# An antibody Fv against a phosphohexomutase domain, one trial at a time

The surface we will follow combined a strand, its neighbouring loops and a hydrophobic stretch of helix, with charged side chains around them. It belonged to a bacterial alpha-D-phosphohexomutase C-terminal domain-containing protein. All the structures and outcomes here were computed, and none was measured in an experiment.

Target: MLLRRIEEEYGPKGNVTKIDGLSVSFDDWRFNLRKSNTEPVIRLNVESRHNDALMRQKTEELLAKIVR

Starting Fv: VH: EVQLQQSGPELVKPGASVKISCKASGYTFTDSNMNWVKQSPEKSLEWIGEMYIKKLLITYNQNFKAKATLTVDQSSSTAYMQLKSLTSEDSAVYYCARRSIELGNGIILKIDVWGTGTTVTVSS VL: DIQMTQSPASLSASVGATVTITCRTSENIDNDLAWYQQRQGKSPQLLVYAASSLADGVPSRFSGSGSGTQYSLKINSLQSEDVARYYCQHTYDYPYTFGGGTQLEIK

Backbone model:
């Protein structure tokens, strides 16, 4: 459900792949959200094209959606 | 020690309202979600809703949306649930239950602490 | 709503036995499953979260397993203090739902 909820919000705005959880790519940033197979944890990776402020902003935004 | 202390038993008449309190201690109140659960002999355990306290975002079970209202008072670390238009079908034990949010090497979510329970009895 | 079918509804076993309680779900819940113990007159207590992770302070004789639509709680070396009602619950999608419960007794 978490991955579906996040995909419904972010997927239409970007390019979705689901090889390892949910990955969504945008022009200048991307994220991967997945559940670990070996630990009871949710993993989030956020990357940007040479824009650390954008990366941090999107990380905080996604964290709030994950814990909601 | 993490504790959720609920208000005492309520004996009420049909059509009345009650407001159940759930006082949290032993952790940072805004670092969690608060759930409410009904326990009755006929339907066992039913989830009523959840509040993400840091953002004051509420999700209700559709079956309880007309019955229950969730609020919090952050200054007293207390969650509340009001039940309105009470009938005999609302007689039950009601629990608050914390969903902890652990951040570290990954994100861990679990409903790990339950309140002491509040018995509501609606007289016929 | 995701239906949680818990079985058996009740069981009786001797001290020292191994028992297994099952929880079947109407759709994949991706290991977003918890097990709770509720002793008579007490609040529920978390035993297992994320299908197989043991909660802090829970004896290692309890274990959870399963995936997809089938999950199990196993109690090894049953003790007299394990007399309780056991519930499964998912947090995969709203509304969260519980199994009907399993009453465990010592015979």
């Amino acid at each position: 459900m978490l991955l579906r909820r996040i995909e419904e919000e972010y997927g239409p705005k970007g390019n979705v792949t689901k090889i390892d959880g949910l990955s969504v790519s945008f022009d200048d940033w991307r994220f991967n959200l997945r559940k670990s197979n070996t630990e009871p944890v949710i993993r989030l990776n956020v990357e940007s094209r040479h824009n650390d402020a954008l990366m941090r902003q999107k990380t905080e935004e996604l964290l709030a959606k994950i814990v909601r | 020690e993490v504790q959720l202390q609920q208000s005492g038993p309520e004996l009420v008449k049909p059509g009345a309202s009650v407001k159940i309190s759930c006082k949290a201690s032993g952790y940072t109140f805004t670092d969690s979600n608060m759930n409410w659960v009904k326990q009755s002999p006929e339907k066992s355990l039913e989830w009523i809703g959840e509040m993400y306290i840091k953002k004051l975002l509420i999700t209700y079970n559709q079956n309880f949306k007309a019955k229950a209202t969730l609020t919090v008072d952050q200054s007293s670390s207390t969650a509340y649930m009001q039940l309105k238009s009470l009938t005999s079908e609302d007689s039950a034990v009601y629990y608050c239950a914390r969903r902890s949010i652990e951040l570290g090497n990954g994100i861990i979510l679990k409903i790990d602490v339950w309140g002491t329970g509040t018995t509501v009895t609606v007289s016929s | 709503d995701i239906q949680m079918t818990q079985s058996p509804a009740s069981l009786s076993a001797s001290v020292g036995a191994t028992v297994t309680i099952t929880c079947r779900t109407s759709e994949n819940i991706d290991n977003d499953l918890a097990w709770y113990q509720q002793r008579q007159g007490k609040s529920p207590q978390l035993l297992v979260y994320a299908a197989s992770s043991l909660a802090d302070g829970v004896p290692s004789r309890f274990s959870g397993s399963g995936s997809g639509t089938q999950y199990s709680l196993k109690i090894n070396s049953l003790q007299s203090e394990d007399v309780a009602r056991y519930y499964c619950q998912h947090t995969y999608d709203y509304p969260y739902t519980f199994g009907g419960g399993t009453q465990l007794e010592i015979k």

Numbering runs sequentially along each chain, and binder residues are marked VH or VL. At the start, CDR-H3 lay against the target from Val41 to Arg43 and reached helical Leu63, Ile66 and Val67. VL covered the target's Met1, Arg4, Lys35 and Pro40. A script chose the substitutions, applying each set to the best design so far.

## Trial 1: VH I101Y/VH I108M/VL D93V

We begin with VH Ile101, which rested on target Val67, and VH Ile108, on Val41. VL Asp93 touched target Met1 and formed a salt bridge with Arg4. Predicted affinity fell sharply. No reliable pose emerged, so crowding or a lost charge pair could only be suspected.

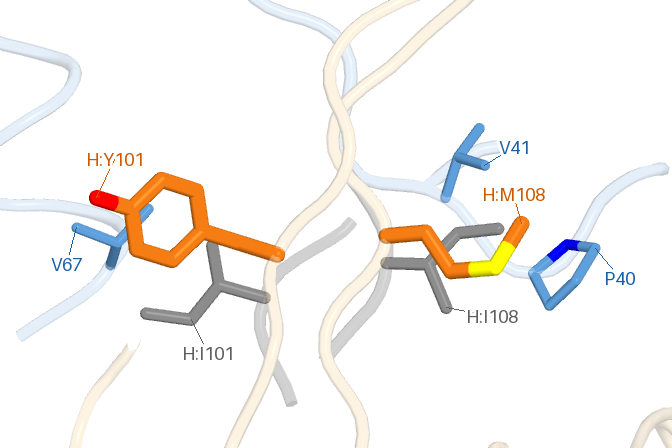
VH I108M/VH I101Y near target Pro40, Val41 and Val67, with old side chains gray, new ones orange and target residues blue. Each close-up shows one of several predicted models, with close polar atoms joined by dashes; the description keeps to bonds found in a majority of the models.

## Trial 2: VH L57I

VH Leu57, in CDR-H2, lay against target Arg68. With isoleucine, predicted affinity was about the same, and the starting design was kept. The contact persisted, suggesting that either branching pattern suited it.

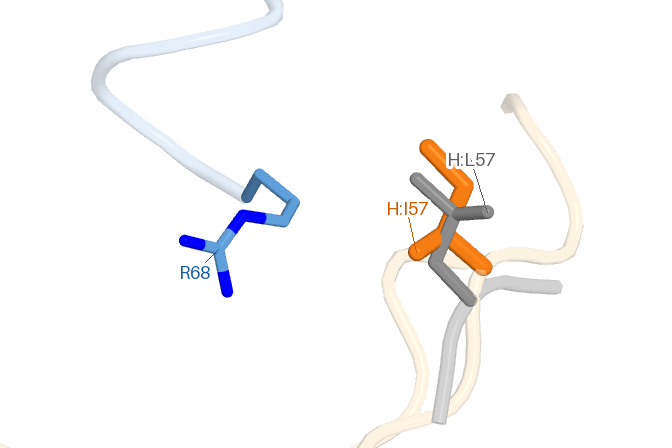
VH L57I beside target Arg68.

## Trial 3: VL D32N

In CDR-L1, VL Asp32 formed a salt bridge with Lys35 on a target strand. The asparagine variant was a poorer predicted binder and could not be placed with confidence. Asparagine is similar in size but neutral, so the negative charge probably mattered.

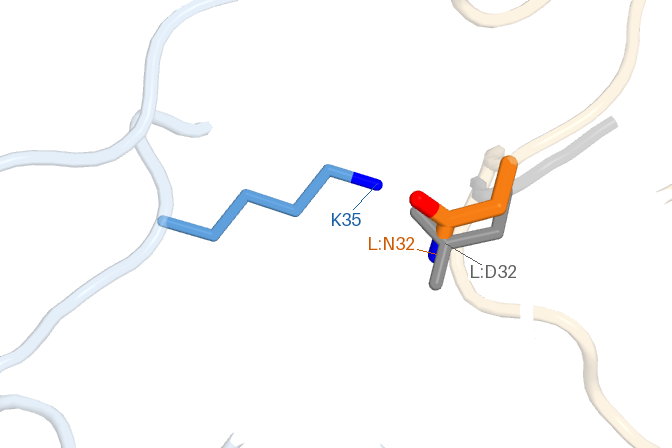
VL D32N beside target Lys35.

## Trial 4: VH I107V/VL Y92F/VL D93S

VH Ile107 made a backbone hydrogen bond with target Ile42 and nestled against Leu63 and Ile66. VL Tyr92 and VL Asp93 both met target Met1, the aspartate also pairing with Arg4. This variant scored far below the start. Its placement was uncertain, and I cannot separate the smaller hydrophobic side chain from the missing hydroxyl or charge.

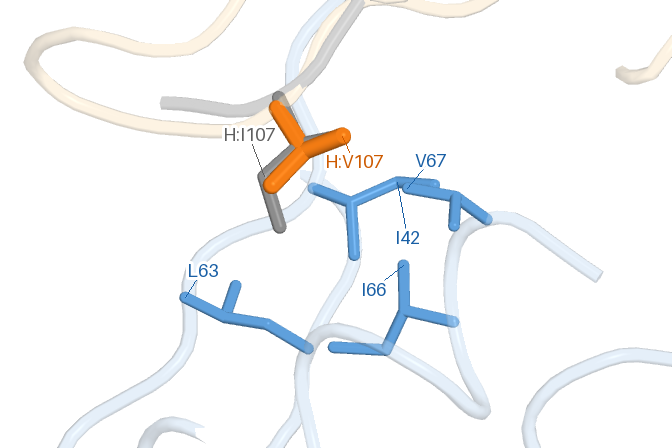
VH I107V among target Ile42, Leu63, Ile66 and Val67.

## Trial 5: VH L109F/VL Y92P

VH Leu109 touched target Val67, while VL Tyr92 held Met1 through packing and a backbone hydrogen bond. Predicted affinity was much lower, with no dependable pose. Phenylalanine may have been too bulky, or proline, which restricts the backbone and lacks an amide hydrogen, may have disturbed CDR-L3.

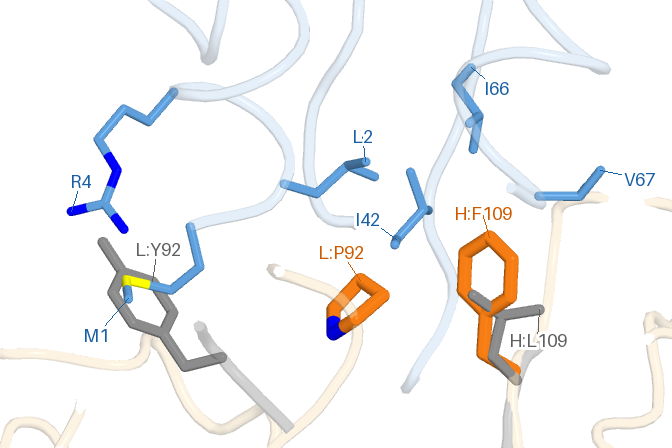
VH L109F/VL Y92P with target Met1, Leu2, Arg4, Ile42, Ile66 and Val67.

## Trial 6: VH R99K/VL S53W

VH Arg99 hydrogen-bonded to the backbone of target Val67, and VL Ser53, in CDR-L2, sat against Pro40. Predicted affinity rose, making this the best design so far.

VH Lys99 kept the bond, and VL Trp53 covered target Glu39 as well as Pro40. Elsewhere, VH Thr59 gained a hydrogen bond to target Arg68, while VH Asn105 lost its backbone bond to Arg43. Broader packing may have helped, but neither substitution was tested alone.

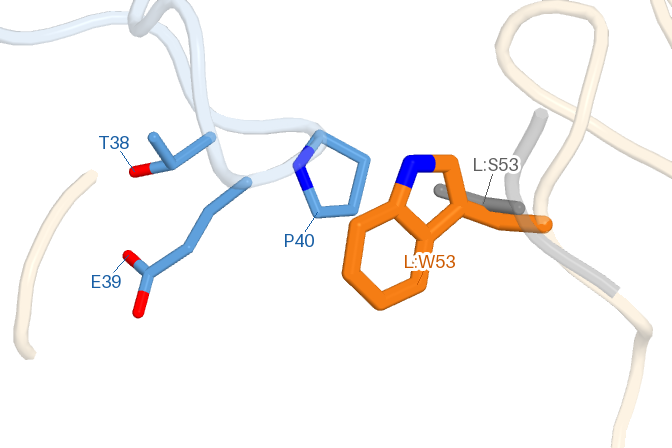
VL S53W beside target Thr38, Glu39 and Pro40.

## Trial 7: VH I101R/VH I108L

Back in CDR-H3, VH Ile101 and VH Ile108 contacted target Val67 and Val41, respectively. The variant scored below the trial 6 design. VH Arg101 still reached Val67, but VH Leu108 shifted to target Pro40. VH Tyr52 left target Arg68, although VH Asn105 regained its backbone bond. A charge beside a hydrophobic patch, or the loss of Val41 packing, could have been responsible.

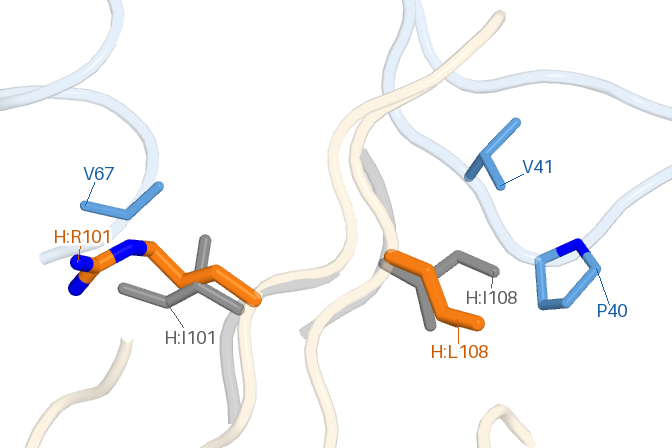
VH I108L/VH I101R near target Pro40, Val41 and Val67.

## Trial 8: VH K99W/VH N105V/VL D30W

VH Lys99 bonded to the target backbone at Val67, and VH Asn105 to Arg43. VL Asp30 engaged target Lys35 through its backbone, packing and charge. The result was a far poorer predicted binder with no clear pose. None of the replacements could readily reproduce the polar side-chain interactions, a plausible collective cause.

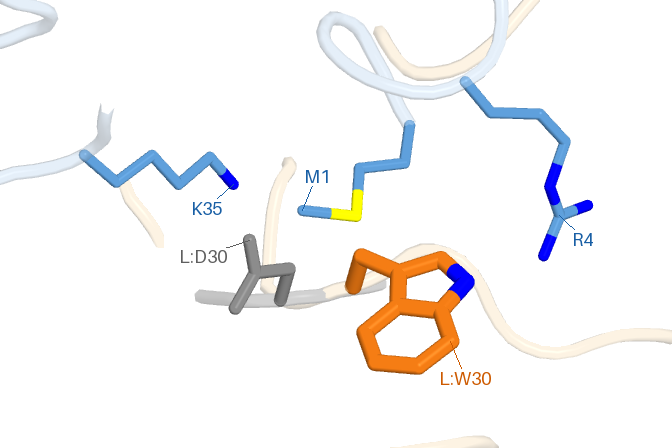
VL D30W near target Met1, Arg4 and Lys35.

## Trial 9: VH I107T

VH Ile107 now lay among target Ile42, Leu63 and Ile66, its backbone bonded to that of Ile42. With threonine, predicted affinity fell. Notice that the backbone bond survived, and VH Asn105 even regained its own to target Arg43, yet the packing disappeared. This patch apparently preferred a larger, nonpolar side chain.

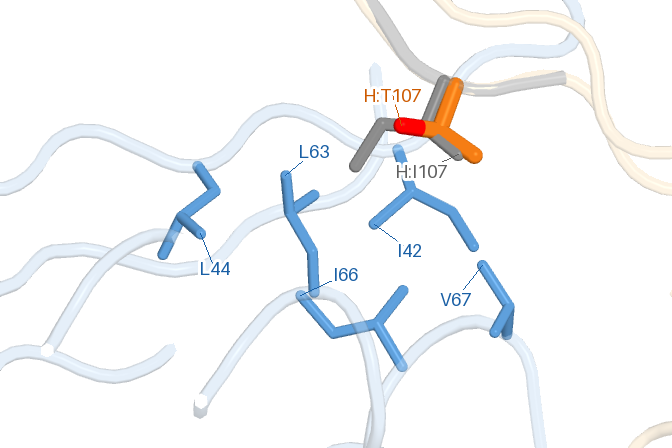
VH I107T among target Ile42, Leu44, Leu63, Ile66 and Val67.

## Trial 10: VH N33G/VL D32V

VH Asn33, in CDR-H1, bonded to the backbone of target Val67, and VL Asp32 paired with Lys35. Predicted affinity was lower after the exchange. VH Gly33 made no consistent contact, VL Val32 only grazed Lys35, and VH Tyr52 left target Arg68. This fitted the charge argument from trial 3, though the glycine may also have contributed.

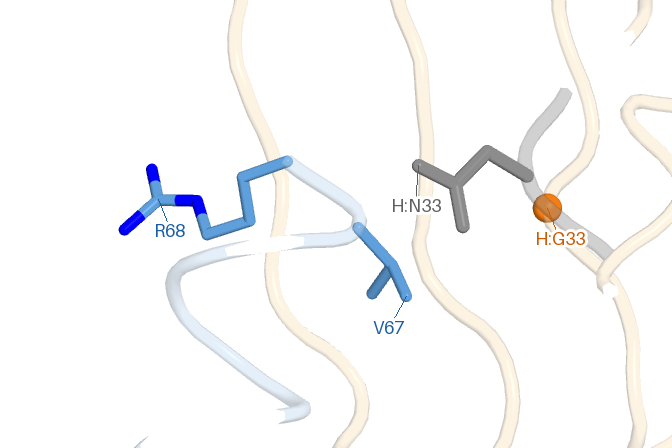
VH N33G beside target Val67 and Arg68.

## Trial 11: VH N33F/VH L57Q/VL Y49A

Here VH Asn33, bonded to target Val67, changed together with VH Leu57 on target Arg68 and the framework residue VL Tyr49 on target Pro40. Predicted affinity fell steeply.

VH Phe33 pressed against Val67 without the hydrogen bond, VH Gln57 scarcely reached Arg68, and VL Ala49 still met Pro40. VH Lys99 and VH Thr59 lost their hydrogen bonds too, and VH Tyr52 left target Ala64. Together, the substitutions seem to have disrupted the polar network around the target's C-terminus.

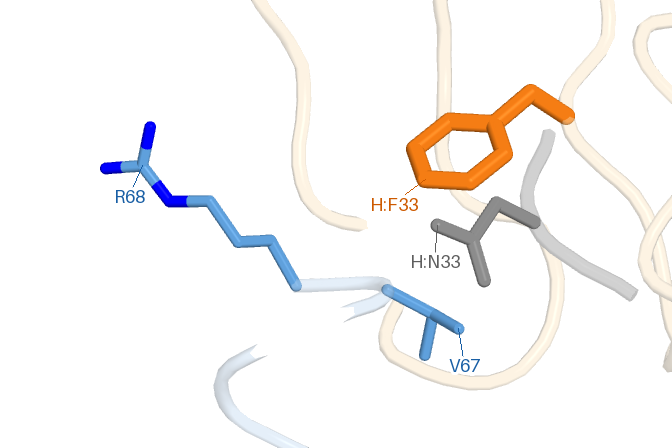
VH N33F beside target Val67 and Arg68.

## Trial 12: VL Y92V

VL Tyr92 leaned on target Met1 and bonded to its backbone. Valine scored about level with the best design so far and was not retained. It kept the packing without the bond, suggesting that the aromatic ring was dispensable. Some other packing on target Met1 and Arg68 disappeared, while VH Asn105 regained its backbone bond.

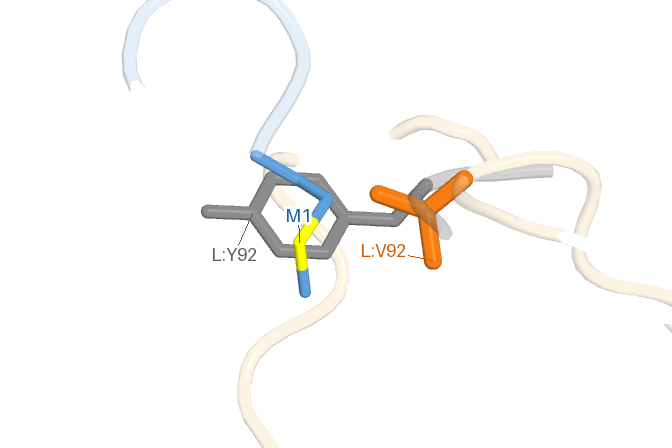
VL Y92V beside target Met1.

## Trial 13: VH I101V/VH G106P/VH L109V

VH Ile101 and VH Leu109 both contacted target Val67, whereas VH Gly106 merely skimmed Val41, Ile42 and Arg43. This was a much poorer predicted binder, and its pose remained unresolved. The valines may have fallen short of the helix, or proline may have distorted the loop.

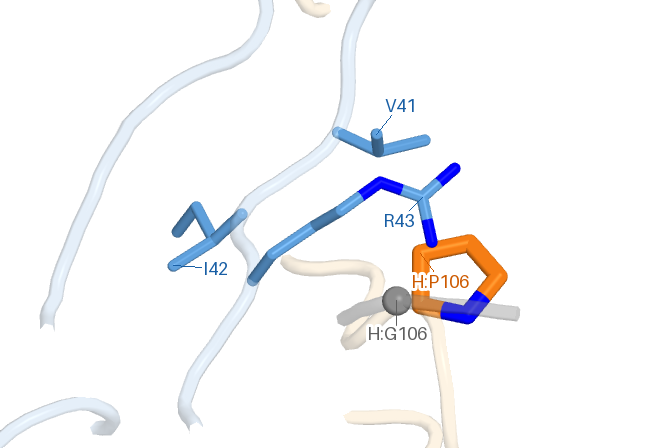
VH G106P near target Val41, Ile42 and Arg43.

## Trial 14: VH E102D/VL W53S/VL Y94W

VH Glu102 had no stable target contact, and VL Trp53 covered target Glu39 and Pro40. VL Tyr94, in CDR-L3, touched target Arg68 and bonded to its backbone. The variant scored above the trial 6 design and became the best design so far.

VH Asp102 also lacked a stable contact, and the restored VL Ser53 touched Pro40. VL Trp94 spanned target Leu2, Arg5 and Arg68, reaching both ends of that chain. VH Lys99 gained a bond to the Arg68 backbone, VL Glu27 a salt bridge with target Arg4, and VL Thr91 a backbone bond with target Met1. Meanwhile, VL Asp30 lost its salt bridge and VL Tyr92 released Met1. The broad indole ring offered a plausible explanation, but its effect was not isolated.

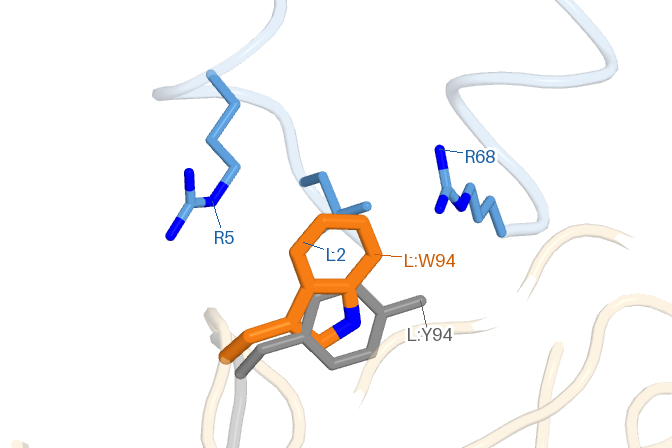
VL Y94W among target Leu2, Arg5 and Arg68.

## Trial 15: VH G106N

We return to VH Gly106, which brushed target Val41, Ile42 and Arg43. With asparagine, predicted affinity was far lower. Yet VH Asn106 packed against Val41 and bonded to Arg43, and VL regained contacts with target Lys35 and Met1. In exchange, VH Asn105 lost its Arg43 bond, VL Thr91 its Met1 bond, and VL Asp93 its packing on target Arg5. Those trades did not explain so large a fall.

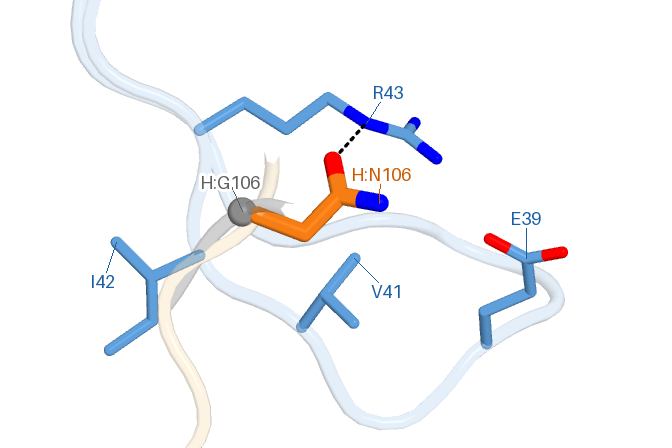
VH G106N near target Glu39, Val41, Ile42 and Arg43.

## Trial 16: VH G106S

The same VH Gly106, lightly touching target Val41 through Arg43, next became serine. The variant scored far below the best design so far. Serine made the same contacts as asparagine, with the same losses elsewhere. Since even a small side chain was costly, I infer that the loop needed glycine's backbone freedom or minimal size, which also fitted the proline-containing variant.

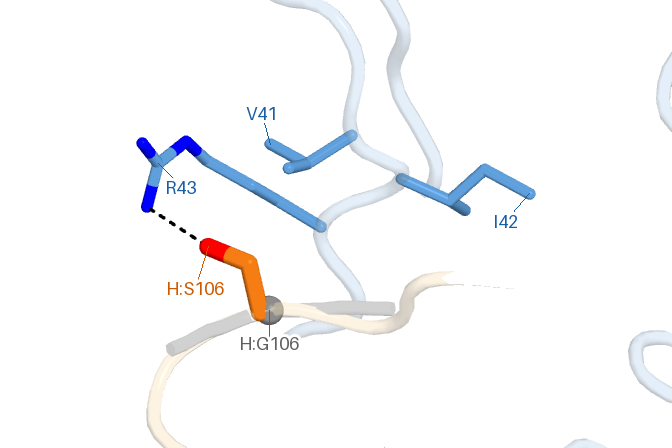
VH G106S near target Val41, Ile42 and Arg43.

## Trial 17: VH I108R

VH Ile108 rested on Val41 in a target loop. Arginine gave a better predicted binder and was carried forward. It lay along both target Pro40 and Val41, while VH Asn105 gained a hydrogen bond to target Glu39 and VL Asp30 recovered its Lys35 salt bridge. Its long aliphatic stem probably extended the packing. Its charge may also have suited the Glu39 loop, although no salt bridge appeared there.

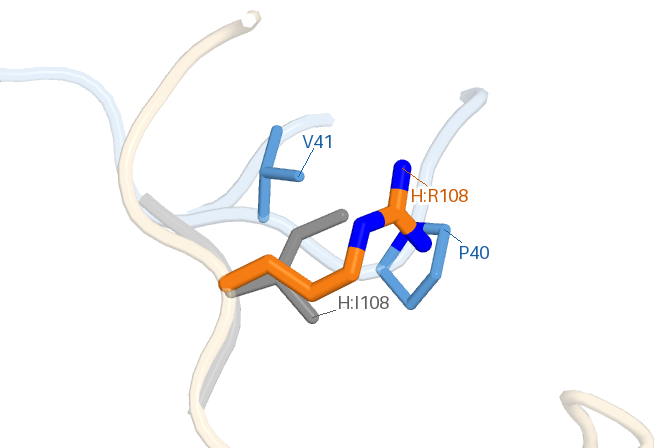
VH I108R beside target Pro40 and Val41.

## Trial 18: VH K55I/VH R108F

VH Lys55, in CDR-H2, had only glancing contact with the target helix at Glu60 and Ala64, while VH Arg108 covered Pro40 and Val41. Predicted affinity fell a long way, leaving no trustworthy pose. Both substitutions removed a positive charge from near a target glutamate, which may have mattered, but their shares were unknown.

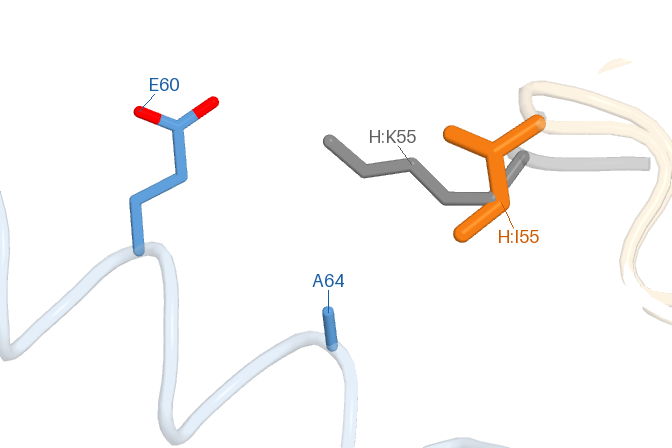
VH K55I near target Glu60 and Ala64, with the variant laid onto the earlier design's pose.

## The resulting design: VH R99K/VH E102D/VH I108R/VL Y94W

The overall best came from trial 17. Its predicted affinity was far higher than that of the start, and its interface was modelled with confidence.

Final Fv: VH: EVQLQQSGPELVKPGASVKISCKASGYTFTDSNMNWVKQSPEKSLEWIGEMYIKKLLITYNQNFKAKATLTVDQSSSTAYMQLKSLTSEDSAVYYCARKSIDLGNGIRLKIDVWGTGTTVTVSS VL: DIQMTQSPASLSASVGATVTITCRTSENIDNDLAWYQQRQGKSPQLLVYAASSLADGVPSRFSGSGSGTQYSLKINSLQSEDVARYYCQHTYDWPYTFGGGTQLEIK

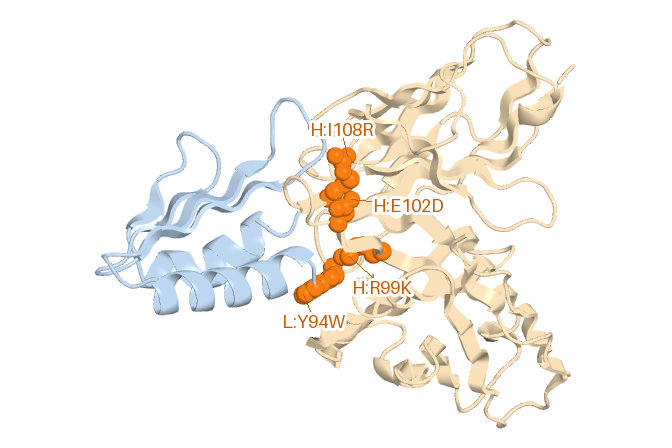
The whole final complex, with the target pale blue, the binder pale orange and side chains that differ from the start as orange spheres.

So what did this target want? In CDR-H3, the predictions favored a substantial hydrophobic side chain at VH 107 against target Ile42, Leu63 and Ile66, preceded by glycine and followed by arginine over Pro40 and Val41. They also favored a negative charge at VL 32 facing target Lys35. Single substitutions supported each of these preferences.

Less directly, they favored aliphatic VH Ile101 and VH Leu109 around target Val67, with the hydrogen-bond donors VH Asn33 and VH Lys99 at its backbone. They also favored VL Trp94 across the target's two ends, and acidic VL Asp93 beside its Arg4 and Arg5. VH 57 tolerated isoleucine, and VL 92 tolerated valine.

The predictions argued against adding a side chain at VH 106, making VH 107 small and polar, neutralizing VL 32, or replacing several polar contacts with hydrophobic bulk at once.